# Substitutions in a nanobody against an FGGY family carbohydrate kinase

The binder covers a surface of helices and loops where aromatic and charged side chains lie together. The target is an FGGY family carbohydrate kinase from Gammaproteobacteria, possibly a single domain of it, and the binder is a nanobody of 113 residues. All structures and binding effects here are calculated and would need confirming by experiment.

Target sequence: IKGVAVTGHGNGLYLVDEEGHPVRNGIISTDSRAKEYVERWQRSPEFLTDILPKTMQSIWAGQPVALLAWLKDFEPETLQKARYIFMVKDLIRFYLTGEAFLELTDISGTNLINVRDCKYDDELLAWWELDELRDKLPPIQRS

Starting binder: DVQLQASGGGSVQAGGSLRLSCVASQNISNFFLMGWYRQVPGSQRERVALISDEYIIYAGSVEGRFTISRDNAKNSIYLQMNNLKPEDSAVYYCRAIKSTSYWGQGTQVTVSS

This is the structural model for those sequences.
């Protein structure tokens, strides 16, 4: 089956190991656990000058960037076990097809990529302090 | 900028105790999180303990043996390490988060069996 289209509510955070088994329960996009990360990032001068021009969006607590920062500090073993980082549509597509990739329009809303370049950006990931997770982020594809 | 100075490391026999200190160059009451991490050569830094106004969290491997504390008047956090084991040997780093992270220089802890 090629070209299976998956629709539905985007974001959230879902992590699987090398064998595709969940390493924890998924975190839905309405989760507020990472709110203090968002508040402190938004007050940083570098957010306006260095980050926002690349991501072209605000930050909110249920976005993958914020949830990953929370996991890195509060559940680092979860991230150590994870092979792939997905949003819900990407996880469903992975289970249906066996292919690990993130669809461009969905990942553009996560704050994890340079939206102007449609690519992962090492300086961006480093500013979030998430650069160590780069190998767990699947390739980006247009759908 | 925030500068963090870690101290208190050393060599100790298994079962012994050490107390690490981390002094910040600025008022620590404004940090979201502070904590201790450790690293052995060839491995990633491992979270040992975190402290905030609302939370104290420990790695499972140290819970019950290590205690993190904070003294705002001295702009310091501490890590009391009791019942030390050889696997606790590492370079220990303190960390402070405002909008992004600041890291101290490490202090070596060596526990001999």

Numbering is sequential along each chain, with no antibody scheme. Each step changes the parent sequence, meaning the best design so far, and is compared with it. The starting binder cannot be placed reliably on the target, so its contacts are unknown.

1. Q: If I introduce asparagine in place of the binder's Leu50 (CDR2) and valine in place of Ser101 (CDR3), does predicted binding go down?

A: Yes, it drops, and the parent sequence stays. The variant has no reliable placement either, and neither substitution can be blamed individually.

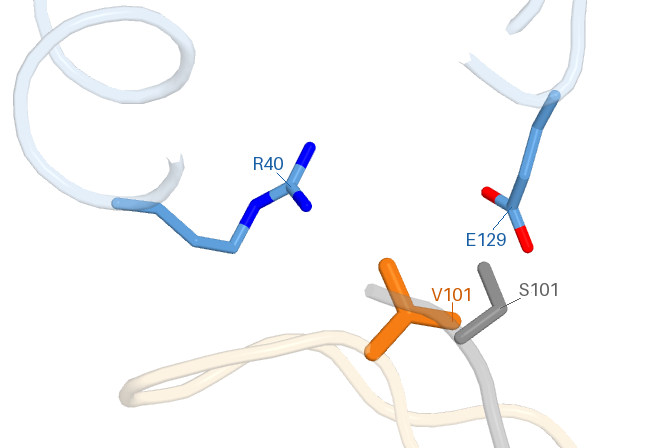
Valine in place of Ser101, with target Arg40 and Glu129; close-ups show the old side chain gray, the new one orange and target residues blue. Here and below, any dashes link polar atoms that lie close in one sampled model; the text goes by what most predictions agree on, which may be fewer bonds.

2. Q: Can you tell me how predicted binding shifts, if at all, with just threonine in place of the binder's Ser101?

A: It shifts downward, so serine stays. Threonine keeps the hydroxyl and adds a methyl group, but without a dependable pose no contact explains the loss.

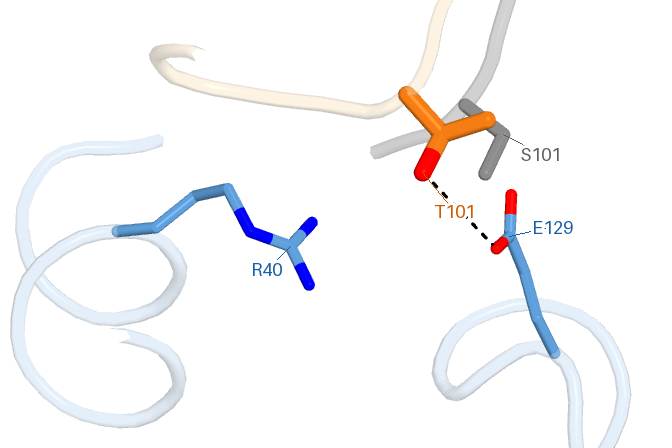
Threonine in place of Ser101, with target Arg40 and Glu129.

3. Q: I'm worried that valine in place of Ile97 and alanine in place of Ser101, both in CDR3, might wreck binding. Should I be?

A: Yes, binding is predicted to worsen, and the pair is dropped. Both side chains shrink, but the pose remains uncertain and their effects cannot be separated.

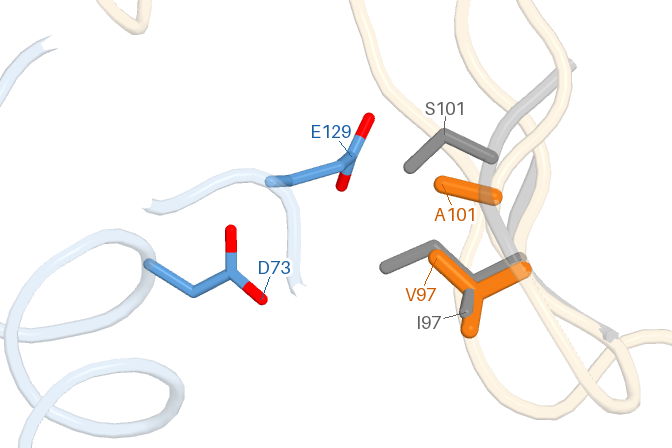
Valine in place of Ile97 and alanine in place of Ser101, with target Asp73 and Glu129.

4. Q: In what direction, if any, would aspartate in place of Phe32, in CDR1, move predicted binding?

A: Downward, so phenylalanine stays. A large hydrophobic ring gives way to a small charged group, and the binder still finds no settled position.

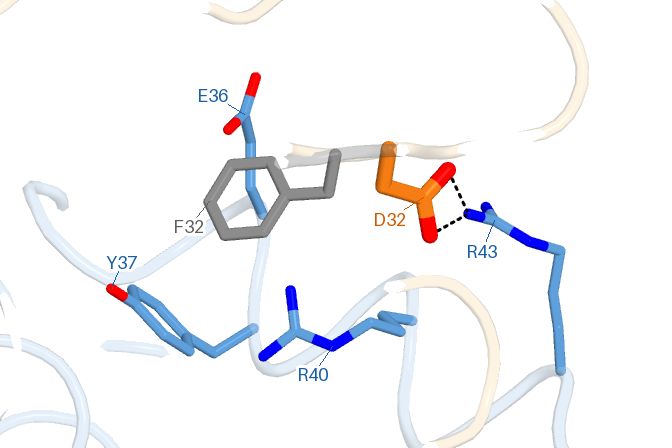
Aspartate in place of Phe32, with target Glu36, Tyr37, Arg40 and Arg43.

5. Q: What is the expected binding outcome of tyrosine in place of the binder's Phe32?

A: Probably diminished binding, and tyrosine is set aside. It only adds a hydroxyl, so keeping the ring is apparently not enough. The pose is too doubtful to say why.

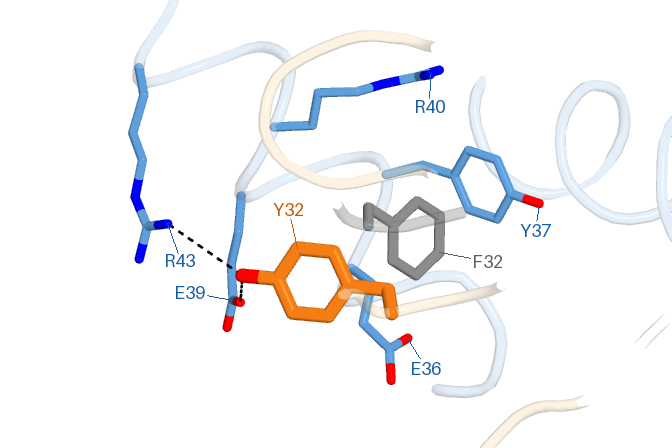
Tyrosine in place of Phe32, with target Glu36, Tyr37, Glu39, Arg40 and Arg43.

6. Q: Is the variant with proline in place of Leu33, in CDR1, predicted to bind less well than the parent sequence?

A: Yes, less well, so leucine stays. Proline restricts the backbone and removes an amide hydrogen, which might disturb the loop, though there is no trustworthy pose to check.

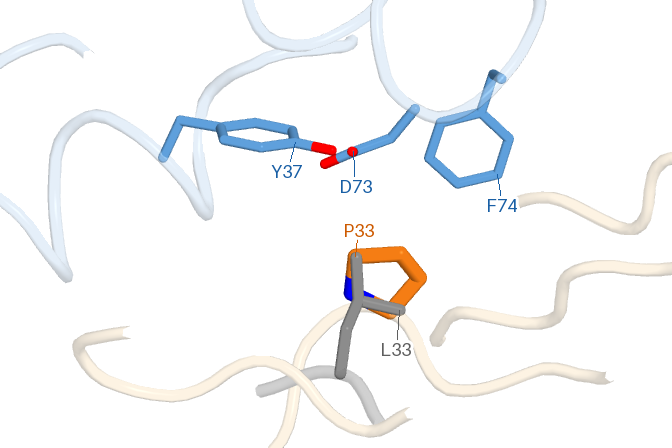
Proline in place of Leu33, with target Tyr37, Asp73 and Phe74.

7. Q: If I introduce glutamate in place of Asn30, in CDR1, does predicted binding go down?

A: Yes, it drops, and asparagine remains. The side chain gains length and a negative charge, but the placement stays unresolved and offers no explanation.

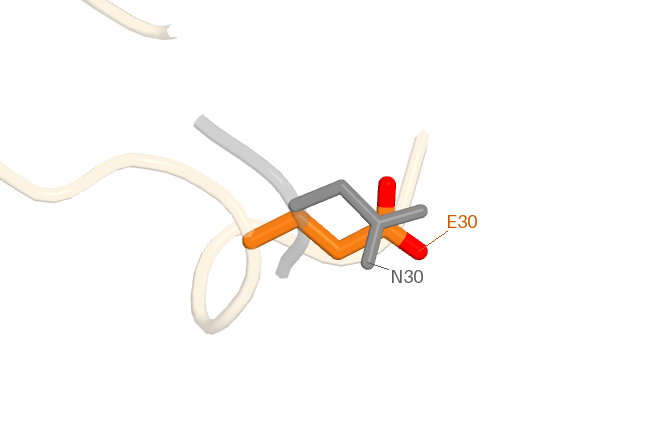
Glutamate in place of Asn30, with no target residue close enough to draw.

8. Q: How does predicted binding shift, if at all, with asparagine in place of the binder's Phe32?

A: It shifts downward, again with no dependable pose. Phenylalanine is retained over aspartate, tyrosine and asparagine, all more polar, which suggests a preference for a nonpolar side chain.

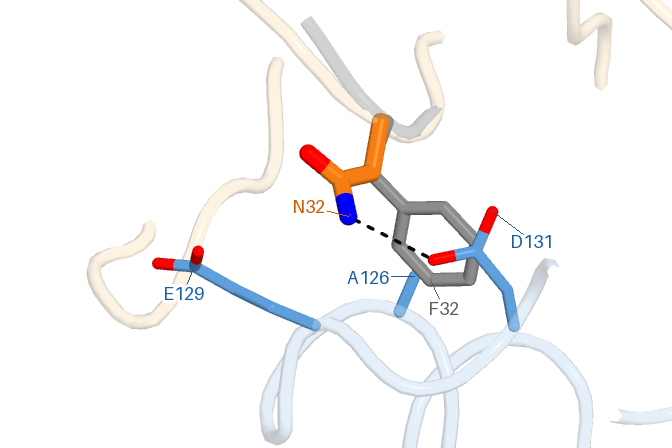
Asparagine in place of Phe32, with the old binder laid onto the new pose and target Ala126, Glu129 and Asp131.

9. Q: Should I worry that tyrosine in place of Arg95 and leucine in place of Ser99, both in CDR3, might wreck binding?

A: Yes, binding is predicted to worsen, and neither is kept. The pair removes a positive charge and adds hydrophobic surface, but the uncertain pose leaves the cause open.

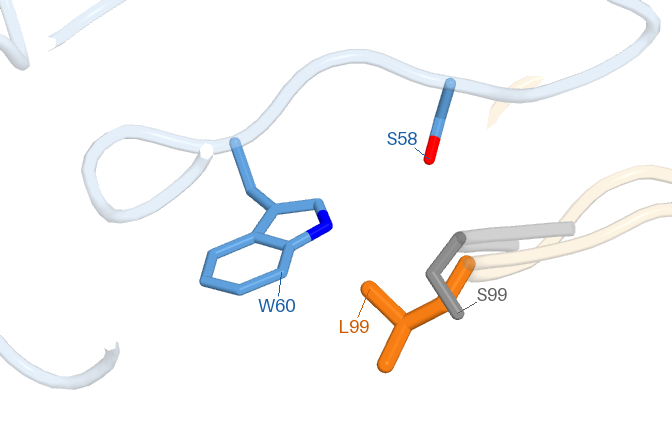
Leucine in place of Ser99, with the old binder laid onto the new pose and target Ser58 and Trp60.

10. Q: Which way, if any, would isoleucine in place of Phe31, in CDR1, move predicted binding?

A: Downward, so the parent sequence stands. A branched side chain replaces a flat ring, with no credible placement to show why that matters.

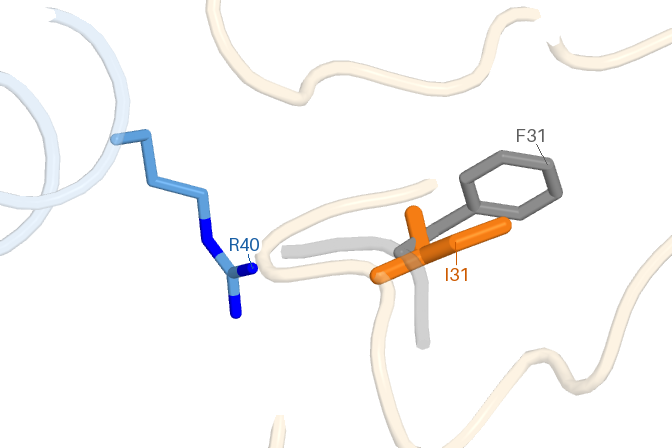
Isoleucine in place of Phe31, with target Arg40.

11. Q: What is the expected binding outcome of arginine in place of Thr100, in CDR3?

A: Probably much improved binding, and this variant becomes the parent sequence. The binder now has a credible pose, in which Arg100 lies against the target's Trp127 and hydrogen-bonds to its backbone. Arginine's reach and hydrogen-bond donors may supply a foothold that the short threonine cannot.

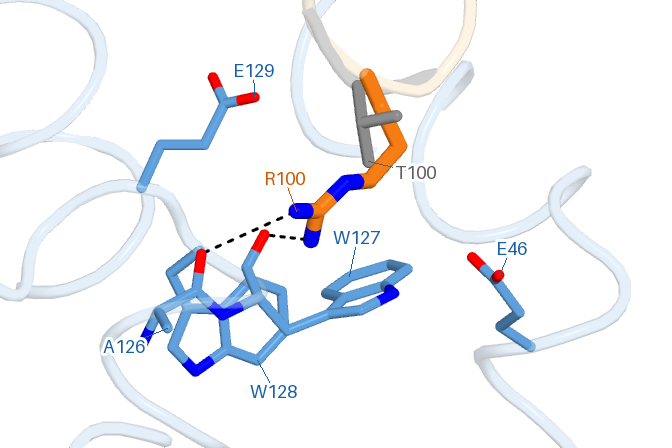
Arginine in place of Thr100, with target Glu46, Ala126, Trp127, Trp128 and Glu129.

12. Q: The binder's Ser99 rests against the target's Ser44. With tyrosine in place of Ser99, is it predicted to bind less well than the parent sequence?

A: No, it is predicted to bind better, and tyrosine is carried forward. The ring spreads across the target's Arg40, Arg43, Ser44 and Pro45, and the backbone of binder Lys98 gains a hydrogen bond to Arg40. The broader contact seems to outweigh a lost salt bridge between binder Arg95 and target Glu129.

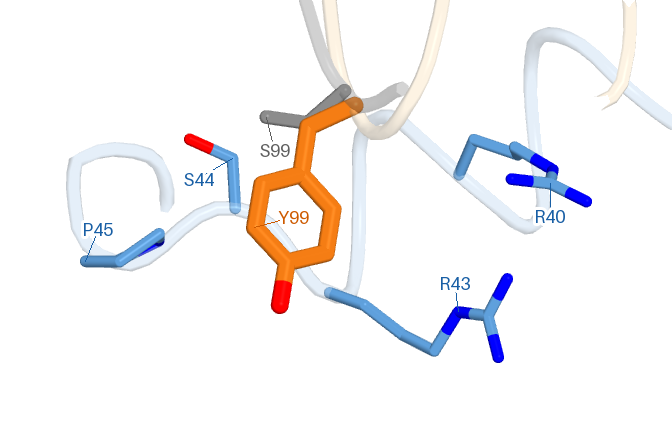
Tyrosine in place of Ser99, with target Arg40, Arg43, Ser44 and Pro45.

13. Q: In CDR3, Ile97 only grazes the target's Tyr37, Arg40 and Asp73, while the backbone of Lys98 hydrogen-bonds to Arg40. If I introduce tryptophan in place of Ile97 and glutamate in place of Lys98, does predicted binding go down?

A: No, it goes up greatly, and both join the parent sequence. Trp97 settles against the target's Tyr37, Arg40 and Trp41, and Glu98 keeps the backbone bond. Binder Tyr99 leaves Arg43, meets Trp41, and hydrogen-bonds to Trp41 (through backbone) and Glu46. Binder Arg100 loses its hold on Trp127.

The large indole plausibly fills space that isoleucine leaves open, and glutamate may suit the positive Arg40 better than lysine does. Neither is tested alone, so the gain belongs to the pair.

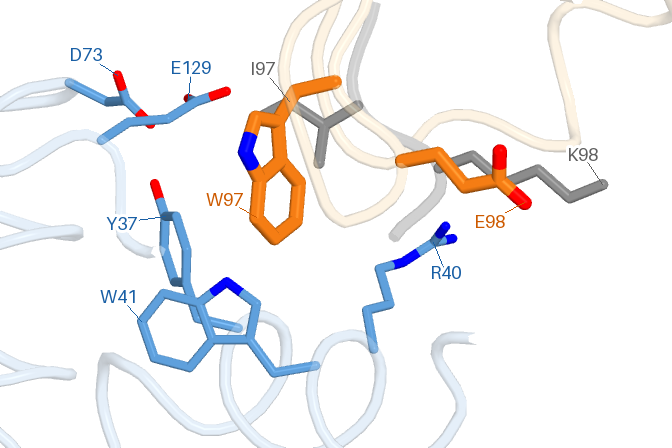
Tryptophan in place of Ile97 and glutamate in place of Lys98, with target Tyr37, Arg40, Trp41, Asp73 and Glu129.

14. Q: The binder's Ser101 hydrogen-bonds to the target's Glu129 through both side chain and backbone. How does predicted binding shift, if at all, with arginine in place of Ser101?

A: It shifts downward, so serine stays. Arginine keeps the backbone bond, forms salt bridges with the target's Asp73 and Glu129, and hydrogen-bonds to the backbone of Ala69. It lies against Glu129 but also against the positive Lys72. Repulsion there, or the cost of fitting a long side chain, may outweigh the new bonds.

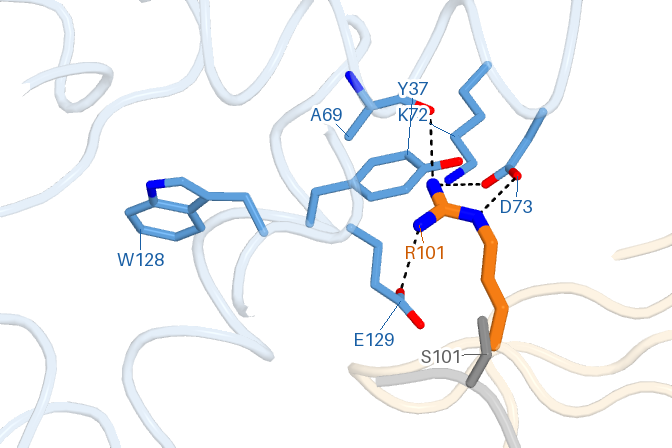
Arginine in place of Ser101, with target Tyr37, Ala69, Lys72, Asp73, Trp128 and Glu129.

15. Q: The binder's Leu50 sits against the target's Asp73. I'm worried that asparagine in place of Leu50, alone this time, might wreck binding. Should I be?

A: No, it seems to leave predicted binding about the same, and the parent sequence stays. Asparagine hydrogen-bonds to the backbone of Asp73, apparently an even trade for leucine's packing.

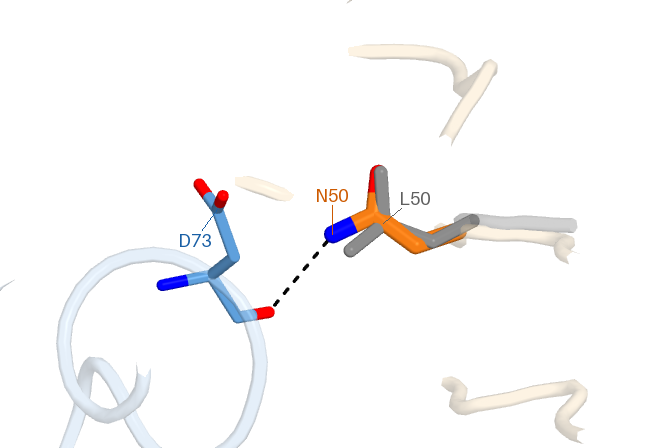
Asparagine in place of Leu50, with target Asp73.

16. Q: The binder's Leu33 touches the target's Asp73 and Phe74. In what direction, if any, would methionine in place of Leu33 move predicted binding?

A: In no clear direction, so leucine is retained. Methionine keeps both contacts and also reaches the target's Tyr37. Its greater flexibility may offset the extra contact.

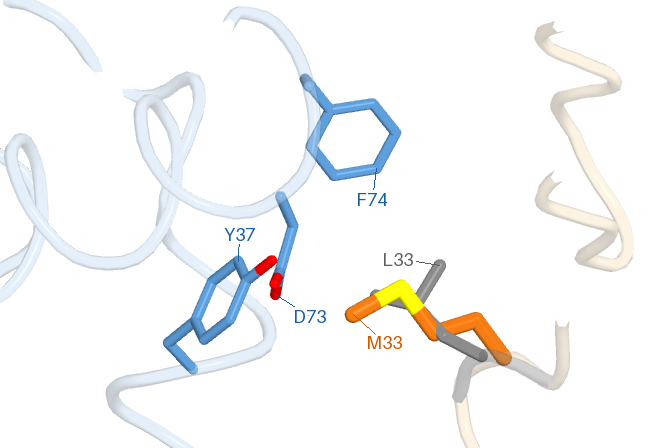
Methionine in place of Leu33, with target Tyr37, Asp73 and Phe74.

17. Q: The binder's Arg100 now just brushes the target's Glu129, while Ser101 hydrogen-bonds to it. What is the expected binding outcome of leucine in place of Arg100 with threonine in place of Ser101?

A: Probably unchanged binding, and the pair is not adopted. Leucine makes the same faint contact, and threonine preserves both hydrogen bonds. Compared with steps 2 and 11, this suggests that a substitution's value depends on the surrounding sequence.

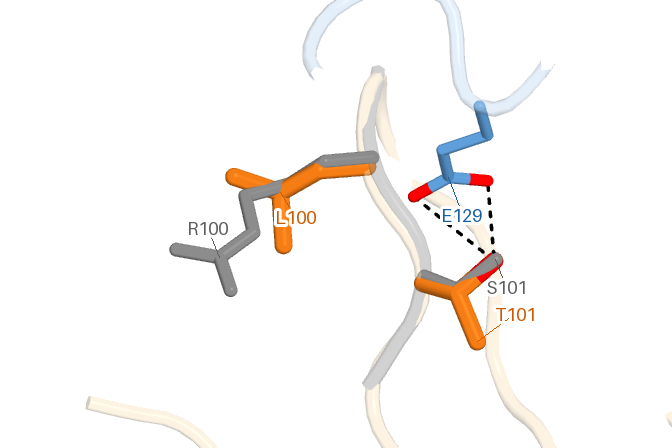
Leucine in place of Arg100 and threonine in place of Ser101, with target Glu129.

The best design is the one from step 13, carrying Trp97, Glu98, Tyr99 and Arg100. It is predicted to bind far better than the starting binder, and its interface is modelled with confidence.

Final binder: DVQLQASGGGSVQAGGSLRLSCVASQNISNFFLMGWYRQVPGSQRERVALISDEYIIYAGSVEGRFTISRDNAKNSIYLQMNNLKPEDSAVYYCRAWEYRSYWGQGTQVTVSS

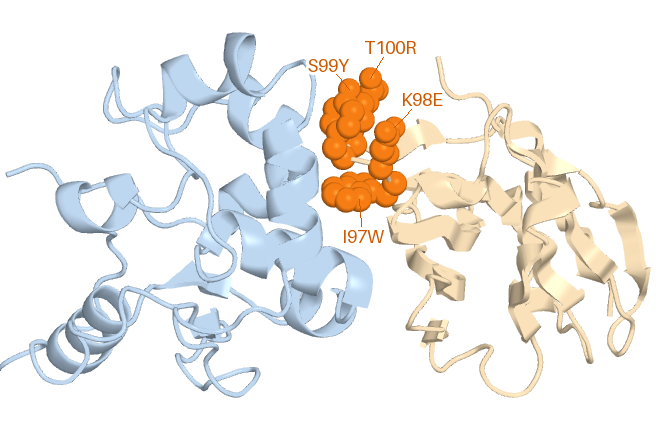
The whole final complex, with the target pale blue, the binder pale orange and side chains that differ from the start as orange spheres.

## What the target wants from a binder

The predictions favor large aromatic side chains in CDR3. Trp97, introduced together with Glu98, covers the target's Tyr37, Arg40 and Trp41. Tyr99 spans Arg40, Trp41, Ser44, Pro45, Glu46 and Trp127, combining a broad ring with hydrogen bonding. Arginine at binder position 100 first brings a credible pose but appears replaceable once these residues are present.

The target's Phe74 gathers hydrophobic partners: the binder's Phe32, Leu33, Tyr55 and Ile57. Methionine serves about as well at position 33, as does asparagine at nearby position 50.

Polar contacts complete the modelled interface. The backbones of binder Asn30 and Glu98 hydrogen-bond to target Arg40. Binder Arg95 pairs with Asp73, and framework Arg47 pairs with Glu77 while bonding to the backbones of Asp73 and Phe74. Position 101 seems best served by a small hydroxyl side chain facing Glu129.

The predictions argue against arginine at 101, beside the target's Lys72. They also disfavor more polar residues at 32, proline at 33, glutamate at 30 and isoleucine at 31, though those results come from designs with no reliable pose and are less certain guides.